The target is an HTH cro/C1-type domain-containing protein.

Target sequence: MSALLKQAIEHWDFVAPLLQKPKNDDEYRIMAESVDELLEIIGRDENHPLKSLLLRMADLLEAYDAETYPDEPSDPKGMLAFLMEQHKLRQSDLPEVGTQSVVSEILSGKRELNVRQIKALCERFGCSPAVFMP

Starting binder: SIKSKLRNFLRLAQNADPGDSRWIRLLLRFAEALTEEYQRLKRDGVVFDAETLELYERLKRANRLNKLIERFFLR

In silico complex, binder last:
């Protein structure tokens, strides 16, 4: 057995809580707090030796959330309204989708987005087509 | 409503390319705006249902990851 592996085995119980995906919300909170503390230690040093630990812990938190929370269901008209609000766009500000009347009908649910309109919206907003697909 | 805005943020975050610097920065701005709105409603005495509380927690979690990406991968 290599000396490195022997040391890792000897100290595993001490470090394992930061190197394993959380099993429940309590373990998640402890790891998330540890991420926040580690961010303070690292600061803005992009070459800090603990950066790899921080990023691995963040990946484990993300894996827990992906297992815990299902994807949000699609709501194409709600997504359009949201993006328009965040970008402060009026219904007449989307000529690539259609006239103000067309946009209004989409927002009310009287008309569905078609593939051409979805493509135009994704080009404008920089988002994945998945957010507009049923 | 704040609940629908939180859901739409999470849909965007769940479908984001972490290598897309423009998009990650937009998500950070959206999260900041939603956090301000949520806190204002709370100060104004709005009582949130359990789903809204959970969605806000999820926003905070997604935003933590986006901040890490912005700090370490988009420079």
């Amino acid at each position: 057995m290599s000396a490195l592996l022997k040391q890792a085995i000897e100290h595993w119980d001490f470090v394992a809580p930061l190197l394993q995906k959380p099993k429940n919300d309590d373990e998640y909170r402890i790891m998330a707090e540890s991420v926040d503390e580690l961010l303070e230690i690292i600061g803005r040093d992009e070459n800090h030796p603990l950066k790899s630990l921080l990023l691995r812990m963040a990946d484990l938190l993300e894996a827990y959330d992906a297992e815990t929370y299902p994807d949000e269901p699609s709501d194409p008209k709600g997504m359009l309204a949201f993006l328009m609000e965040q970008h402060k766009l009026r219904q007449s500000d989307l000529p690539e989708v259609g006239t103000q009347s067309v946009v209004s009908e989409i927002l009310s649910g009287k008309r569905e987005l078609n593939v051409r309109q979805i493509k135009a919206l994704c080009e404008r907003f920089g988002c994945s087509p998945a957010v507009f697909m049923p | 409503s704040i609940k629908s805005k939180l859901r739409n943020f999470l849909r965007l975050a769940q479908n984001a390319d972490p290598g897309d610097s423009r998009w990650i920065r937009l998500l950070l701005r959206f999260a900041e705006a939603l956090t301000e709105e949520y806190q204002r409603l709370k100060r104004d005495g709005v009582v949130f249902d359990a789903e809204t509380l959970e969605l806000y927690e999820r926003l905070k979690r997604a935003n933590r990851l986006n901040k890490l990406i912005e700090r370490f991968f988009l420079r």

Every structure here is computed, and every statement about binding is inferred from those models rather than measured.

## Mutant 1: F30Y/L68H

F30Y/L68H leaves predicted affinity level with the starting binder, which remains the reference. In binder helix 2, Y30 keeps the phenylalanine's contacts with target F82, L83, Q86 and H87 and adds a hydrogen bond to H87. In helix 3, H68 still touches target L39 but trades L54 for V35.

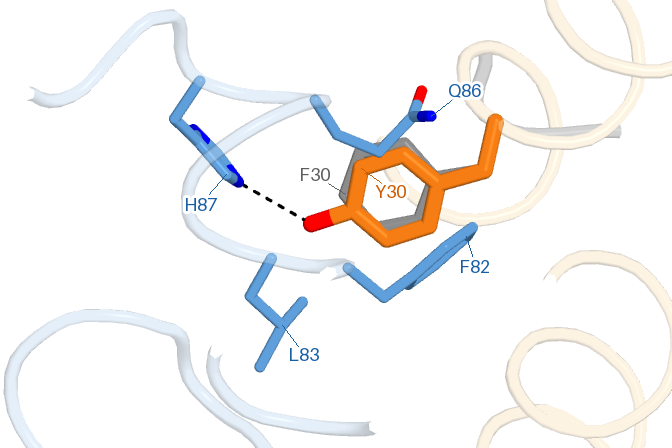
F30Y beside target F82, L83, Q86 and H87, with the old side chain gray, the new one orange and target residues blue. Only one of the repeated predictions is pictured each time, with dashes for its possible hydrogen bonds; the description keeps to bonds found in a majority of the models.

## Mutant 2: F30Y

With F30Y alone, predicted affinity rises, and this mutant becomes the reference. The ring keeps its packing, so the added hydrogen bond to target H87 is the likely gain. By comparison, L68H appears to cancel that benefit, perhaps because polar histidine suits the target's leucines poorly.

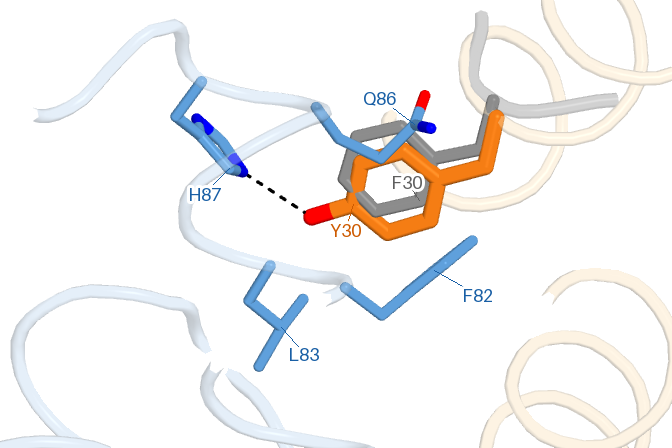
F30Y among target F82, L83, Q86 and H87.

## Mutant 3: N15H

N15H has a neutral predicted effect. In helix 1, asparagine rests against target V131, and histidine also reaches A130. Elsewhere, binder E54 loses contact with target Y69. The edit is not kept.

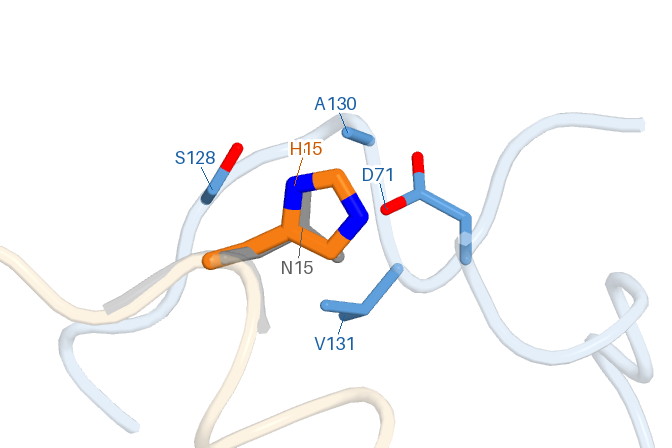
N15H near target D71, S128, A130 and V131.

## Mutant 4: R11V

R11V is predicted to stabilize the complex and joins F30Y in the reference. This helix 1 position gives up hydrogen bonds to the target backbone at E72 and A130, but still packs against E72, M79 and V131 and adds S74. A compact nonpolar group may fit better beside methionine and valine. Binder L10 and R58 also gain packing against target E72.

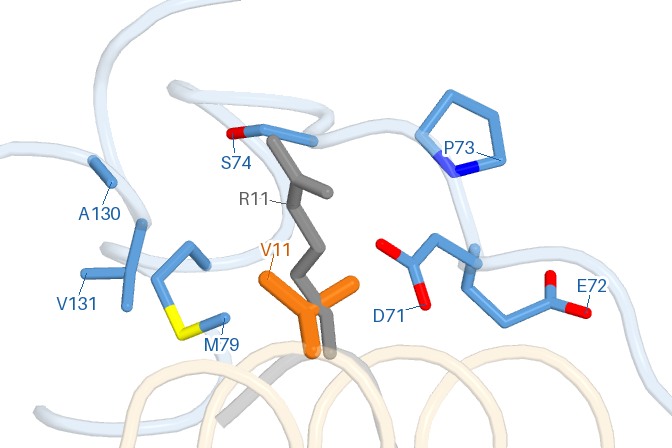
R11V with target E72, S74, M79, A130 and V131.

## Mutant 5: Q14R/Y30N

Predicted affinity falls sharply with Q14R/Y30N, and the reference stands. In helix 1, R14 preserves glutamine's contacts with target D71 and the E72 backbone. N30 keeps target F82 and Q86 but loses L83 and H87, while binder L12 parts from target M79 and F82. Removing the ring is the likelier cause, although neither edit is tested alone.

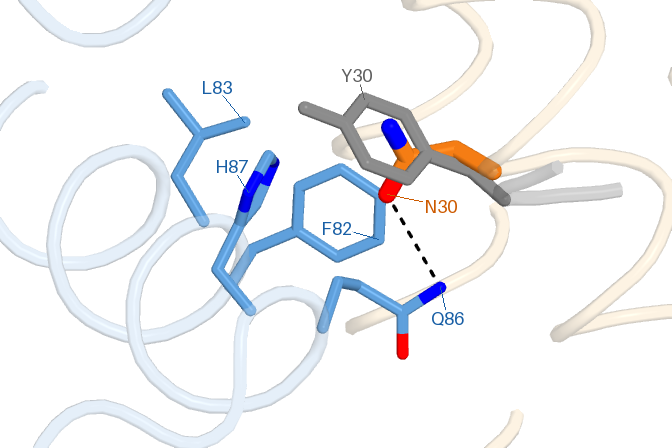
Y30N beside target F82, L83, Q86 and H87.

## Mutant 6: N8F/R71F

The N8F/R71F mutant is expected to be a weaker binder and is set aside. In helix 1, F8 replaces a hydrogen bond to the target's G78 backbone with packing against D75 and G78. In helix 3, position 71 shifts from target L39 to G43 and R44. Binder Y30 also loses target F82, which may matter, but the cost cannot be assigned to either edit.

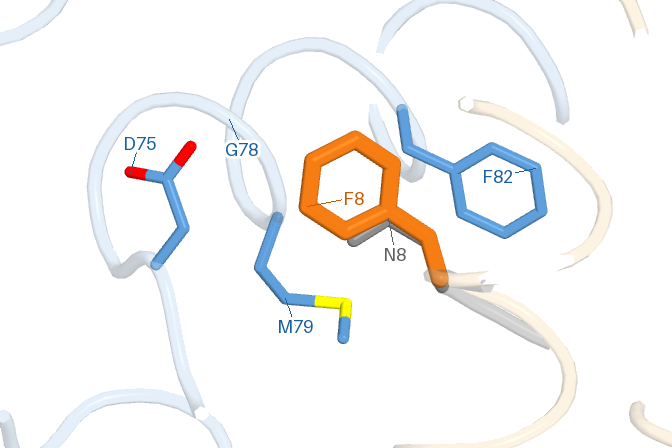
N8F among target D75, G78, M79 and F82.

## Mutant 7: L65R

L65R makes little difference to predicted affinity, so leucine stays. In helix 3, it lies against target A58 and E62. Arginine forms a salt bridge with E62 but loses A58, plausibly an even exchange of nonpolar contact for charge pairing.

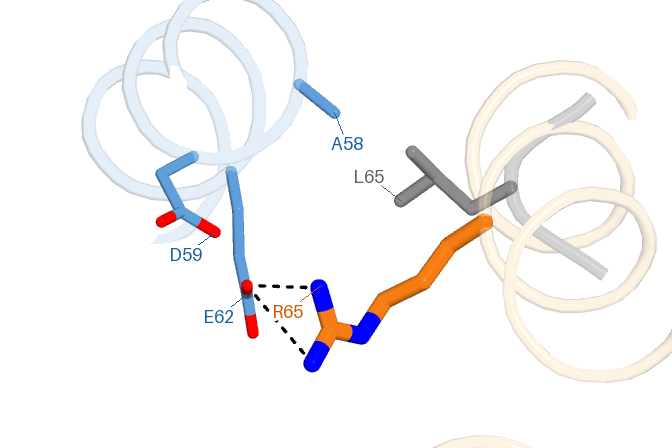
L65R near target A58, D59 and E62.

## Mutant 8: N8M

Predicted affinity holds steady with N8M, which is not retained. Like phenylalanine, methionine contacts target D75, G78, M79 and F82 without asparagine's backbone hydrogen bond. Losing that bond therefore seems insufficient to explain the N8F/R71F result.

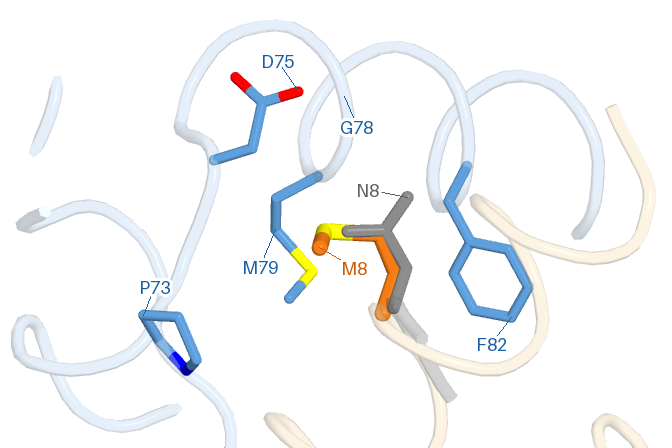
N8M alongside target D75, G78, M79 and F82.

## Mutant 9: R7K

R7K is predicted neither to stabilize nor to destabilize the complex, and R7 remains. Both side chains only graze target E72 from helix 1, so swapping these positive residues probably alters little.

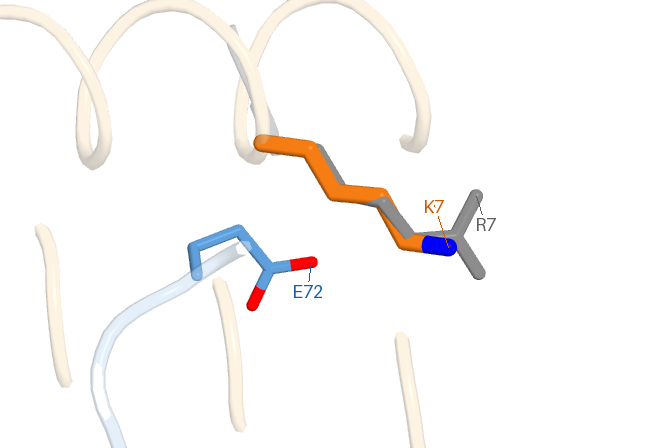
R7K beside target E72.

## Mutant 10: E54I/F73L

E54I/F73L, both in helix 3, is expected to bind about as well as the reference, which is retained. Isoleucine takes over glutamate's packing against target Y69, while leucine fails to maintain phenylalanine's contact with target L55. Unless the edits offset each other, neither the charge nor the ring is essential.

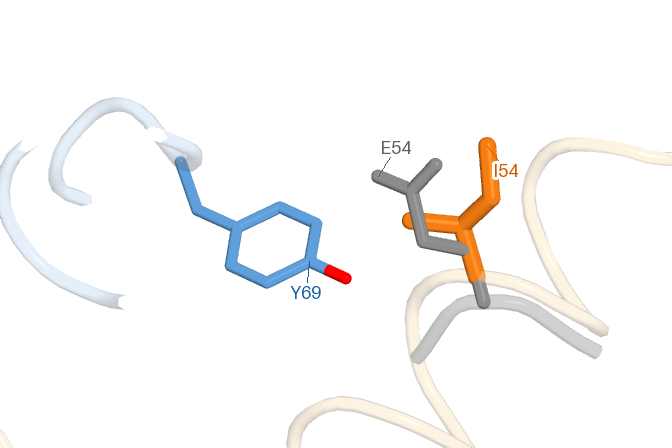
E54I next to target Y69.

## Mutant 11: R75H

With R75H, predicted affinity is essentially unchanged, and arginine stays. The binder's last residue loses its salt bridge to target E46, which histidine only brushes. An ion pair at a potentially mobile chain end may be worth little.

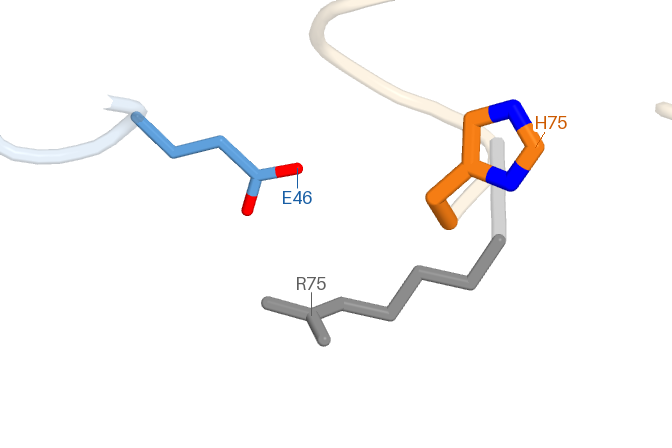
R75H near target E46.

## Mutant 12: R58F

The predicted effect of R58F is neutral, leaving the reference intact. Phenylalanine in helix 3 retains target Y69 but loses the salt bridge to E72 and the hydrogen bond to the P70 backbone. Binder Q14 gains hydrogen bonds to the target backbone at Y69 and P70, possibly compensating.

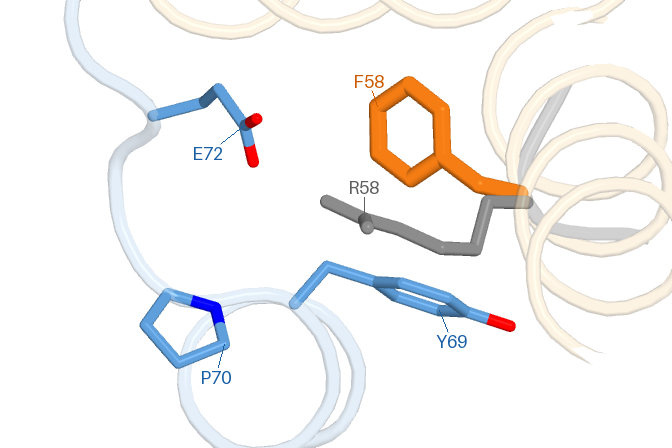
R58F with target Y69, P70 and E72.

## Mutant 13: L26K

L26K scarcely moves predicted affinity and is not adopted. From helix 2, leucine makes only glancing contact with target H87 and F125, whereas lysine donates a hydrogen bond to the F125 backbone. That bond may merely replace one with water.

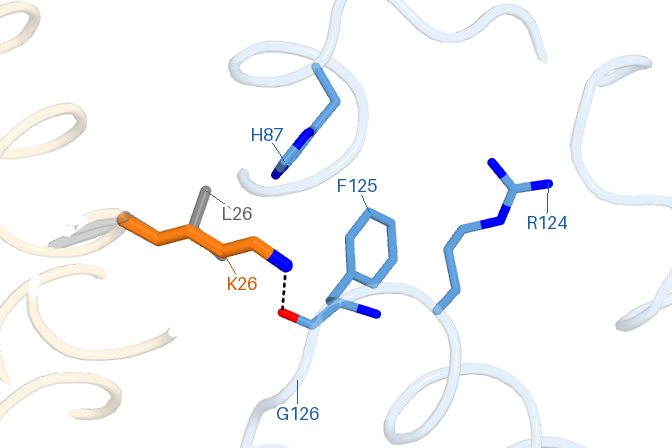
L26K near target H87, R124, F125 and G126.

## Mutant 14: W23A/L68I

Predicted affinity increases with W23A/L68I, and both edits enter the reference. In helix 2, alanine gives up most of tryptophan's contact with target G126 and C127. Binder L12 now reaches target C127, and binder R22 hydrogen-bonds to the target's E123 backbone, suggesting that less bulk lets neighbors approach. I68 stays nonpolar but switches from target L54 to L39. Either edit, or both, could supply the gain.

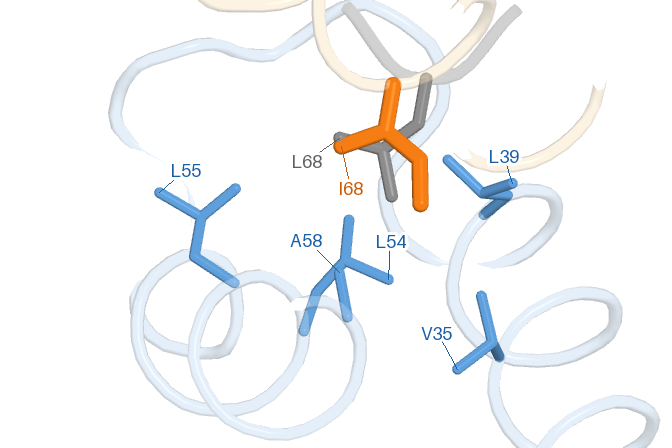
L68I among target V35, L39, L54, L55 and A58.

## Mutant 15: Y30R

Y30R is predicted to destabilize the complex, so tyrosine stays. Arginine only skims target Q86, losing the packing against F82, L83 and H87 along with the H87 hydrogen bond. A flexible, charged chain apparently cannot replace a broad ring on this partly nonpolar surface.

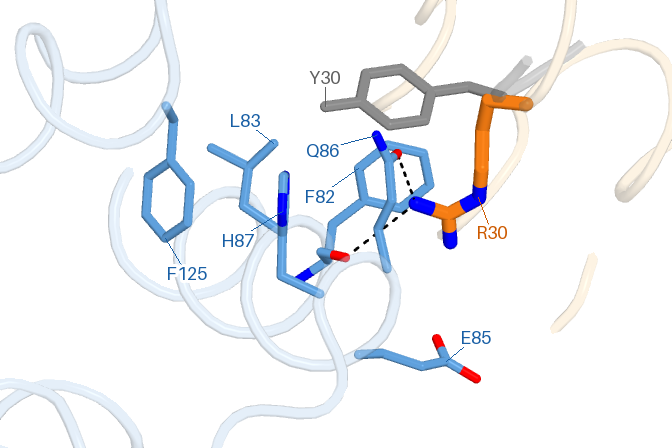
Y30R beside target F82, L83, Q86 and H87.

## Mutant 16: N8A

N8A leaves predicted affinity about where it is and is not carried forward. Alanine loses the hydrogen bond to the target's G78 backbone yet still touches M79 and F82. Together with N8M, this suggests that the bond is dispensable and that quite different sizes fit.

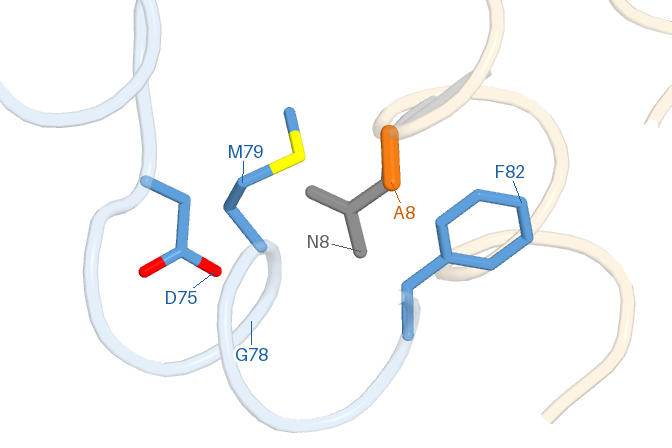
N8A with target D75, G78, M79 and F82.

## Mutant 17: R29I

The R29I mutant is expected to be neither a stronger nor a weaker binder, and R29 remains. In helix 2, arginine hydrogen-bonds to target H87 and the Q86 backbone, while isoleucine makes no lasting contact. The contacts do not explain why this loss is tolerated.

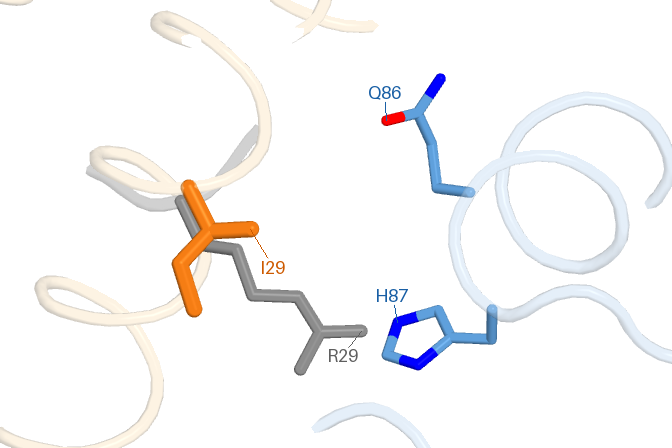
R29I near target Q86 and H87.

## Mutant 18: L55V/R61T

L55V/R61T has no clear effect on predicted affinity, and neither helix 3 edit is kept. V55 loses a marginal contact with target E72. T61 gives up arginine's salt bridges to target D25 and D65 and its contact with Y69, instead hydrogen-bonding to Y28 and touching target L61. A new salt bridge between binder R7 and target E72 may help compensate.

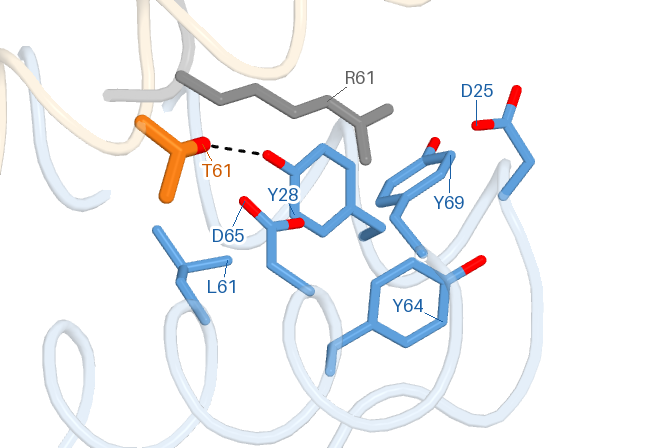
R61T among target D25, Y28, L61, D65 and Y69.

## The final reference

The best design of the series is mutant 14, carrying R11V/W23A/F30Y/L68I. It is expected to be a much stronger binder than the starting sequence, and its interface is modelled with confidence.

Final binder: SIKSKLRNFLVLAQNADPGDSRAIRLLLRYAEALTEEYQRLKRDGVVFDAETLELYERLKRANRLNKIIERFFLR

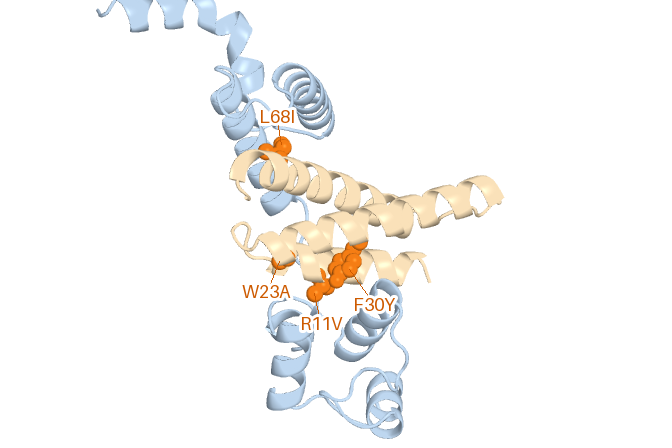
The whole final complex, with the target pale blue, the binder pale orange and the R11V/W23A/F30Y/L68I side chains as orange spheres.

## What the predictions favor

The clearest preference is for an aromatic ring at binder position 30, covering target F82, L83, Q86 and H87. Tyrosine, which also hydrogen-bonds to H87, fares best. In helix 1, the predictions favor compact, nonpolar valine at 11, which sits with L12 against target M79 and V131. A small residue at 23 and isoleucine at 68 are favored as a pair.

Helix 3 also supplies nonpolar packing through L65 and F72, and salt bridges to target acids through R58, R61 and R64. Individual ion pairs seem negotiable, since mutants that remove them at 58, 61 or 75, or add one at 65, barely change predicted affinity.

The predictions argue against arginine at 30 and, less directly, against asparagine at 30 and histidine at 68. The combination of phenylalanines at 8 and 71 is also best avoided.